Designing a nanobody against an EAL domain-containing protein

The target, from an EAL domain-containing protein of Pseudomonadota: MSMAFQPIVDNAKHQIYAYEALVRGPKEEPAGFILNQINDRNRYFFDQAARVTAIRLAAELGLSSSDCQTMLSINFMPNAIYNPKTCIRATIEAAKLYHFDLNRLIFEVAEAEKIVDRNHLMNIIDVYRYHGFTIAL

The starting binder, a 117-residue nanobody: QVQLVESGGGLVQSGDSLRLSCTASGRLSDYFMMGWYRQAPGKRRELVADIFGFGITNYADSVKGRFTISRDNTKDTVYLQMNSLKPEDTAVYYCNAISGDDNRMYWGKGTQVTVSS

A model of the two together, with the target as the first chain:
Amino acid sequence: MSMAFQPIVDNAKHQIYAYEALVRGPKEEPAGFILNQINDRNRYFFDQAARVTAIRLAAELGLSSSDCQTMLSINFMPNAIYNPKTCIRATIEAAKLYHFDLNRLIFEVAEAEKIVDRNHLMNIIDVYRYHGFTIAL
Amino acid sequence: QVQLVESGGGLVQSGDSLRLSCTASGRLSDYFMMGWYRQAPGKRRELVADIFGFGITNYADSVKGRFTISRDNTKDTVYLQMNSLKPEDTAVYYCNAISGDDNRMYWGKGTQVTVSS
Repeated sequence: MSMAFQPIVDNAKHQIYAYEALVRGPKEEPAGFILNQINDRNRYFFDQAARVTAIRLAAELGLSSSDCQTMLSINFMPNAIYNPKTCIRATIEAAKLYHFDLNRLIFEVAEAEKIVDRNHLMNIIDVYRYHGFTIAL
Repeated sequence: QVQLVESGGGLVQSGDSLRLSCTASGRLSDYFMMGWYRQAPGKRRELVADIFGFGITNYADSVKGRFTISRDNTKDTVYLQMNSLKPEDTAVYYCNAISGDDNRMYWGKGTQVTVSS
């Protein structure tokens, strides 16, 4: 599994505000190559592996530098998360390993997700913000 | 608690092969990522290769075509076959796994690989 990074531009400042991590196959295959392998049994594992991979690859491209203020946006699947406190452990450990500031991570709800439990979503948002992450809806 | 036990490191000459092994406590299907990292003196720990569910693999560019990662779920073991070794491959090699049960990263103690010219 690999990532492509798409710039998100701040139109007011004409600057790149963030890069969105978009899943790709290991030979840069389109997202469908990976997403077609996802089912109810492995969805959580793919979500978690995507987070770790995005942080690593962004750091290898130099985004983790202390001189860099650009954010990293990672898509996630709220409906696959049972325990948000547990869910972020591997993410926090990857960020530490690659020296990526937690305050520079945005978690964006994937476009295809329908929110079935608003209270659960709010709990996820509260937990993530407590740890310094930004949430985008 | 997860325990990872590495073996297979050693001193070899340039052009030689080594096979590293890492045995995990519990079943490999319970880990969503397993892999090998390496750290040379004065450098940051870097990914060498990882293996993700259903056999999807990634390799660092510096090892593509020379190294192969594989897993044997019947032995709960991950292997790194290292061919055409170079002095630049000299490092401590660490097994890494990420558990689906607790979402934590686990590390082995590391095994030294030294490649002389």

The site is mostly helical. In the starting complex, the binder's CDR1 loop covers target Phe45, Ala49 and Val52, CDR2 reaches Met1, Pro26 and Phe46, and CDR3 lies along Tyr44 and the stretch from Thr86 to Ala94. The framework meets target Arg56, Leu97, Tyr98 and His99. Numbering runs sequentially along each chain and follows no antibody scheme.

All structures here are computer models, and all outcomes are predictions drawn from them. Each candidate carries replacements in the binder and is compared with the reference, the best design so far.

The first candidate combines F32V, I98A, D102W and N103M, and is expected to be a far weaker binder. The model cannot place it reliably. In the reference, binder Phe32 rests on target Phe45, Gln48 and Ala49, binder Ile98 meets Val52, and binder Asn103 hydrogen-bonds to Tyr44 and Gln48. Removing nonpolar bulk and a polar anchor together probably costs too much, though no single replacement can be blamed.

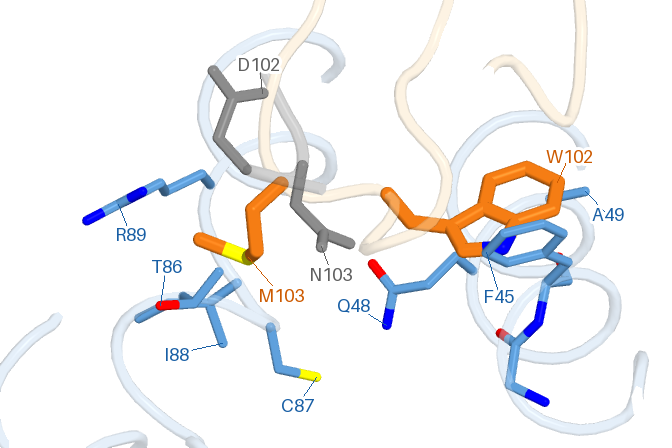
N103M and D102W are overlaid on the earlier pose near target Tyr44, Gln48 and Arg89, with old side chains gray, new ones orange and target residues blue. Dashes in these pictures mark polar contacts in a single prediction; the description keeps to bonds found in a majority of the models.

N103S, in CDR3, leaves predicted binding about the same. Serine keeps the hydrogen bond to target Tyr44, the contact with Thr86 and the backbone bond to Ala90. It gives up the bond to Gln48, which therefore seems dispensable. The reference keeps Asn103.

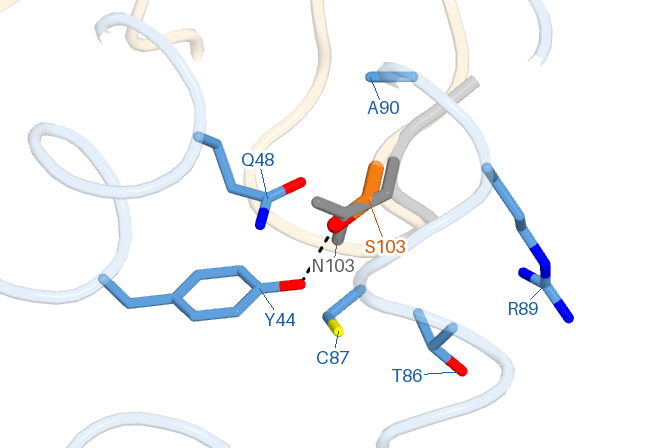
N103S is shown with target Tyr44, Gln48 and Thr86.

For N103F, the predicted effect is strongly negative. The ring lies against target Tyr44, Thr86 and Cys87 but offers no side-chain hydrogen bond, and nearby binder Met105 loses its backbone bond to Glu93. Taken with serine, this suggests that a compact polar partner for Tyr44 matters more than added surface.

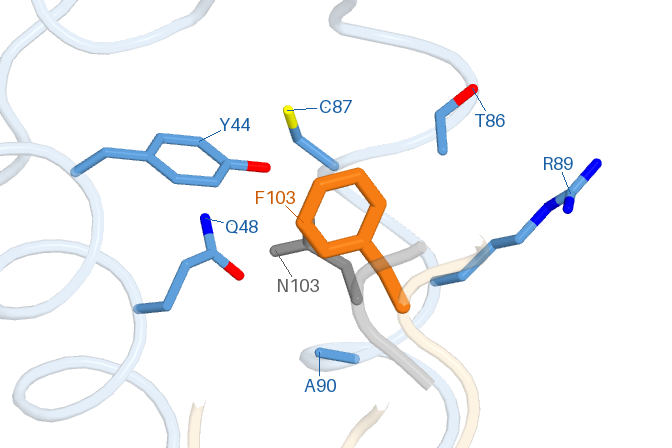
N103F is shown with target Tyr44, Thr86 and Cys87.

M105F, also in CDR3, is expected to give a stronger binder. Methionine touches target Glu93 and Ala94; phenylalanine keeps these contacts and the backbone bond while also reaching Val52 and Ala90. Alanines leave room on a helix face, and a broad, rigid ring plausibly fills it better. This candidate becomes the reference.

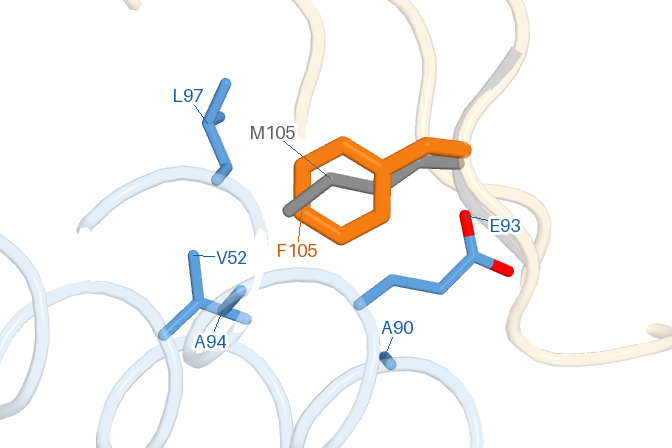
M105F appears among target Val52, Ala90, Glu93 and Ala94.

Together, M33F, D50E, F54V and T57M have a large negative predicted effect. Binder Glu50 gains a salt bridge to target Arg56, and Val54 settles against target Asn42. However, where binder Met33 sits on Ala49 and Val52, Phe33 only grazes Val52, and its neighbor Phe32 also loses Ala49. Disturbed CDR1 packing may outweigh the new charge pair.

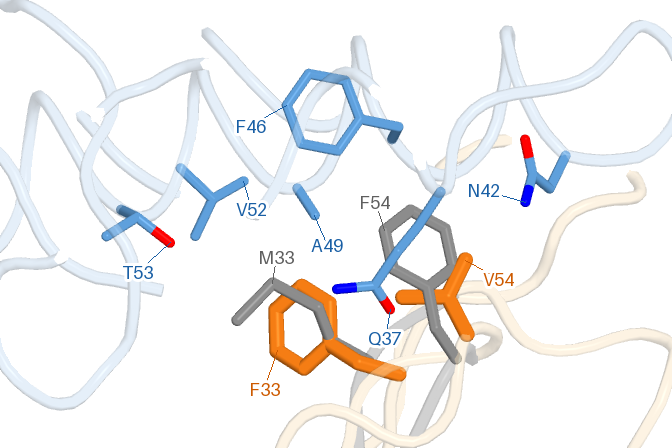
M33F and F54V are shown with target Asn42, Ala49 and Val52.

A candidate with S29A, N58R, I98L and F105K is expected to bind much more weakly. It has no dependable modeled position, so its contacts are unknown. Lysine would bring a charge to the patch around target Val52 and Ala94 that binder Phe105 covers, a plausible cause that cannot be separated from the other replacements.

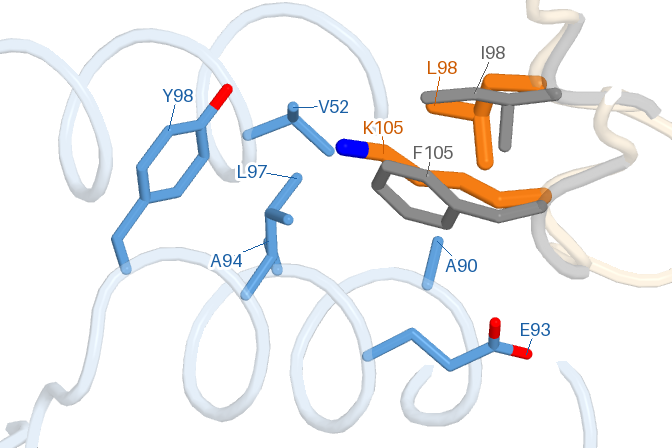
F105K and I98L are overlaid on the earlier pose near target Val52 and Ala94.

F105I alone has a strongly negative predicted effect. Isoleucine still meets target Ala90, Glu93 and Ala94 but falls short of Val52, and framework Arg44 leaves target His99. Hydrophobicity alone appears insufficient: a short, branched side chain may fill this space poorly.

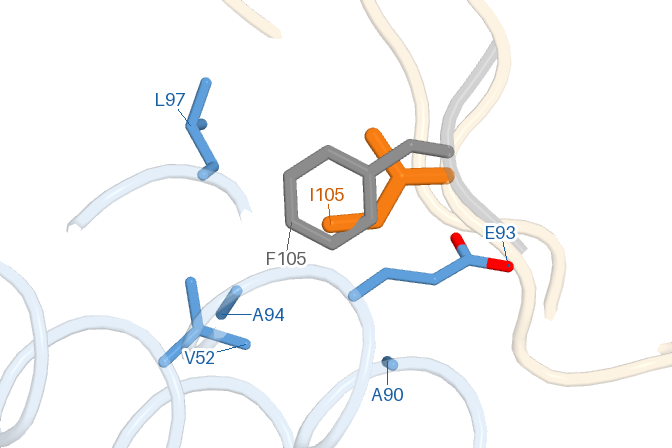
F105I is shown with target Val52, Ala90 and Ala94.

With M33E, in CDR1, a much weaker binder is expected. Methionine's packing against target Ala49 and Val52 dwindles to a marginal touch on Val52. Burying a carboxylate means stripping away its water, and this nonpolar surface probably offers little in return.

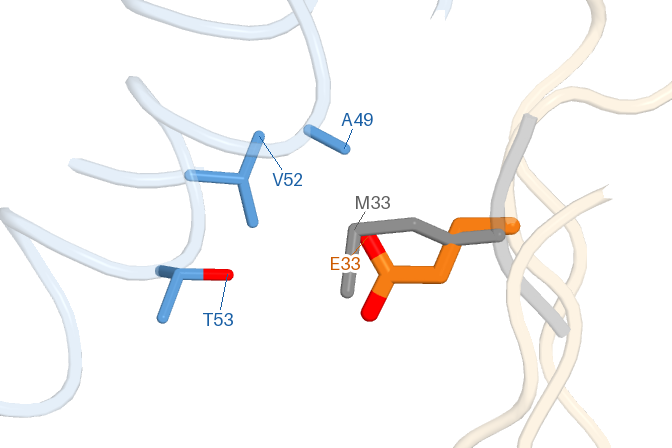
M33E appears beside target Ala49, Val52 and Thr53.

The CDR2 pair F52L and I56S has a positive predicted effect. Leucine preserves the ring's contacts with target Met1 and Ala49, while serine trades packing on Met1 and Ile34 for a hydrogen bond to the Met1 backbone. Binder Phe54 now reaches target Ile34 and Ile38, and binder Phe32 reaches Ala90. The smaller side chains may let the loop seat more closely, though their separate contributions are unknown. Both join Phe105 in the reference.

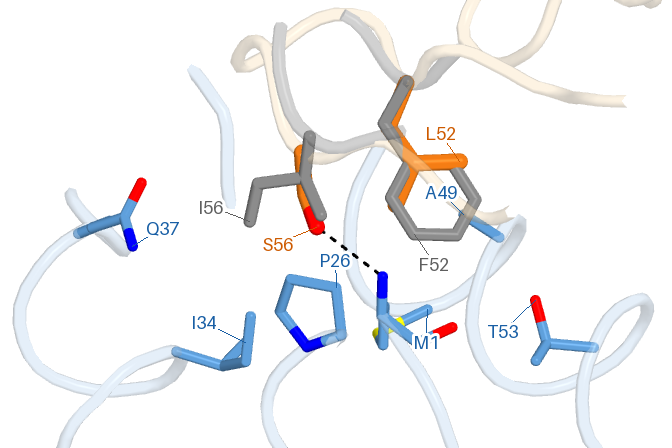
F52L and I56S are shown with target Met1, Ile34 and Ala49.

Y31F, in CDR1, is predicted to be neutral. Either ring only brushes target Phe45, so the hydroxyl seems to contribute little, and Tyr31 stays. Binder Phe105 loses target Val52 here without evident cost, a warning against explaining position 105 by that contact alone.

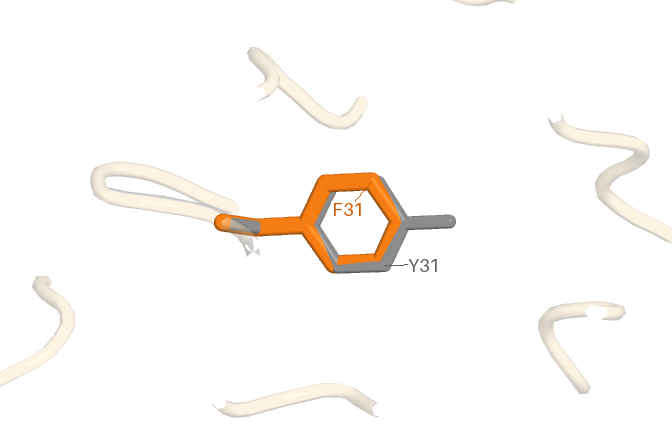
Y31F is shown with no target residue near enough to draw.

F54D is expected to make a far weaker binder. The CDR2 phenylalanine lies on target Ile34, Ile38 and Phe46, whereas aspartate finds no lasting partner. Losses extend to the backbone bond between binder Thr57 and target Met1, suggesting that the ring on this hydrophobic patch helps position the whole loop.

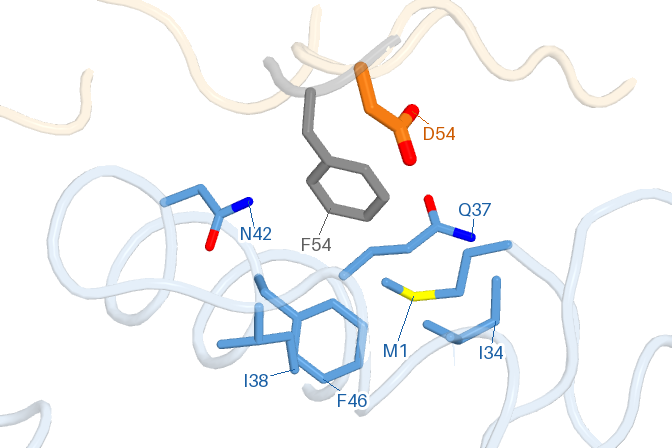
F54D is shown with target Ile34, Ile38 and Phe46.

When D50T accompanies F54D, the predicted effect is again strongly negative. Binder Asp54 now hydrogen-bonds to the target Met1 backbone, but the hydrophobic packing is still missing. Threonine also drops the salt bridge that binder Asp50 makes with target Arg56 in this reference. Since F54D is damaging alone, the cost of D50T remains unclear.

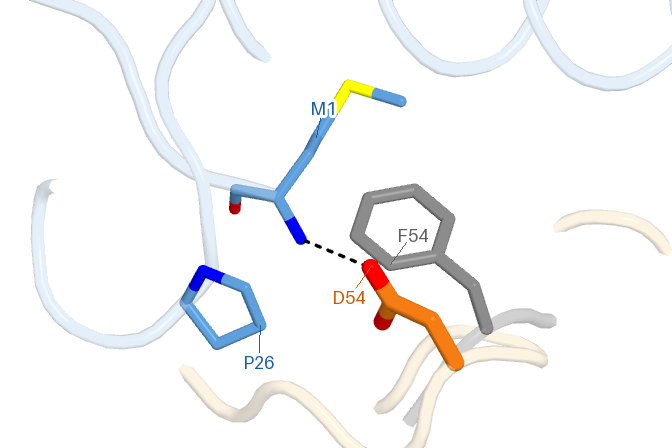
F54D is shown near target Met1 and Pro26, with the old binder overlaid on the new pose.

The N103D candidate is expected to be a weaker binder. Aspartate retains the bonds to target Tyr44 and Ala90 and loses the one to Gln48. Serine loses that bond harmlessly, so likelier causes are the added charge or the accompanying slip of binder Phe32 and Met33 from target Ala90 and Ala49, respectively.

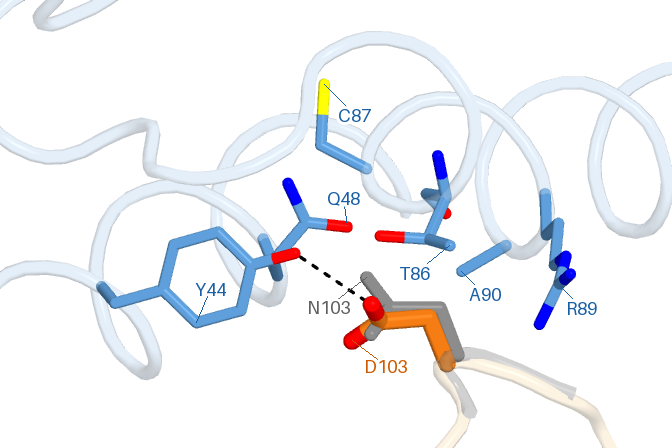
N103D appears with target Tyr44, Gln48 and Ala90.

D50Y, in CDR2, has a large negative predicted effect. Tyrosine exchanges the salt bridge with target Arg56 for hydrogen bonds to Thr53 and the Met1 backbone, while binder Phe54 loses target Ile38. The new bonds apparently cannot make up for the missing charge, the extra bulk, or both.

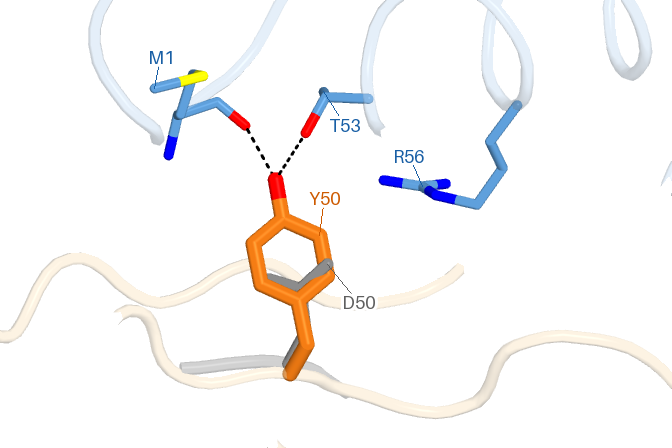
D50Y is shown with target Met1, Thr53 and Arg56.

Combining Y31F, M34L, G53F and N58L is expected to yield a stronger binder. In CDR2, Gly53 has no stable contact, but Phe53 covers target Asn42, Phe45 and Phe46, as binder Phe54 leaves Phe46 and gains Gln37. Binder Asn58 only skims the target, whereas Leu58 nestles against Met1, Pro26 and Leu57. Binder positions 31 and 34 remain peripheral, so the added nonpolar coverage is the likeliest explanation. All four replacements enter the reference.

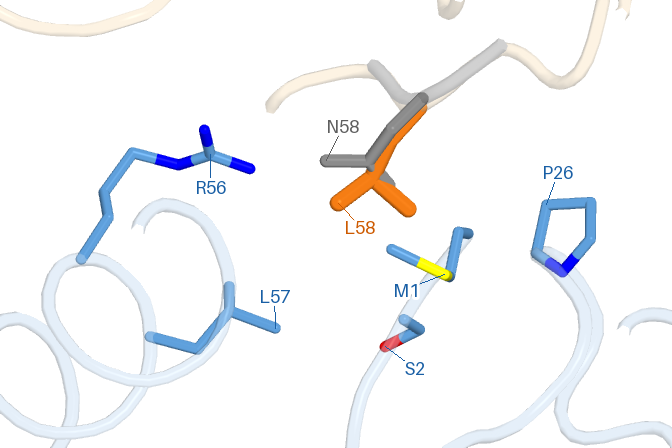
N58L is shown with target Met1, Pro26 and Leu57.

For F32L, D50Y, S56E and G100P together, the predicted effect is strongly negative. No trustworthy complex emerges. The replacements remove the binder's ring from target Phe45 and Ala49, its charge partner for Arg56 and its serine beside Met1, while proline restricts the CDR3 backbone. D50Y already fares badly alone, so the others cannot be judged.

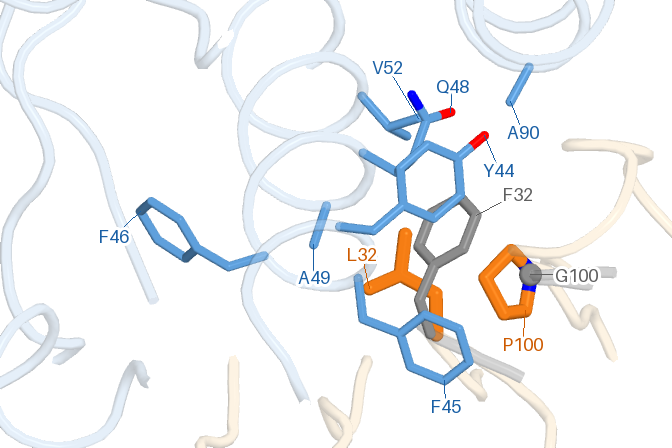
F32L and G100P are overlaid on the earlier pose near target Tyr44, Phe45 and Ala49.

M33R with L58N is expected to produce a much weaker binder. Arginine keeps contact with target Val52 but loses Ala49 and brings a positive charge near target Arg56. Restoring asparagine gives up the packing on target Met1, Pro26 and Leu57. Repulsion and lost coverage may both contribute.

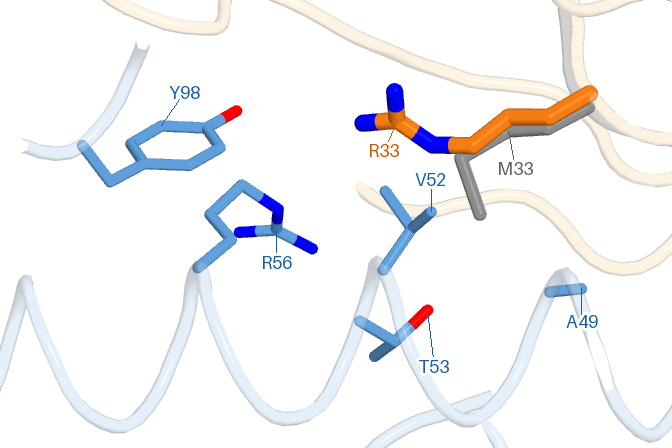
M33R is shown with target Ala49, Val52 and Arg56.

The best design overall carries Y31F, M34L, F52L, G53F, I56S, N58L and M105F. Its interface is modeled with confidence, and it is expected to be a far stronger binder than the starting nanobody.

Its sequence is: QVQLVESGGGLVQSGDSLRLSCTASGRLSDFFMLGWYRQAPGKRRELVADILFFGSTLYADSVKGRFTISRDNTKDTVYLQMNSLKPEDTAVYYCNAISGDDNRFYWGKGTQVTVSS

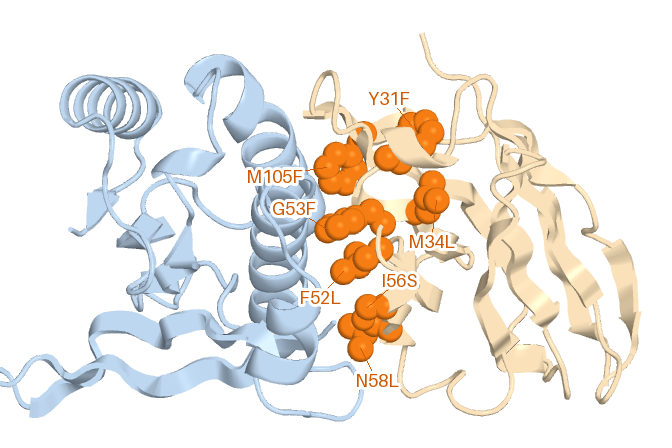
The whole final complex shows the target in pale blue, the binder in pale orange and the side chains that differ from the start as orange spheres.

Against this target, the predictions favor broad, well-fitted nonpolar coverage. Binder Phe32, Met33 and Ile98 cover the helix bearing target Phe45, Ala49 and Val52, and a ring at binder position 105 suits target Ala90 and Ala94. In CDR2, the favored set is Phe53 and Phe54 over target Phe46 and Ile34, with Leu52, Ser56 and Leu58 around target Met1, although most of these are tested only in combination.

The preferred polar residues are binder Asp50, opposite target Arg56, and a small, neutral hydrogen-bonding residue at binder position 103, facing target Tyr44. The predictions disfavor charge at binder positions 33 and 54, a ring at 50 or 103, aspartate at 103 and isoleucine at 105. They also suggest that a new hydrogen bond or salt bridge is a poor trade when it unsettles the surrounding packing.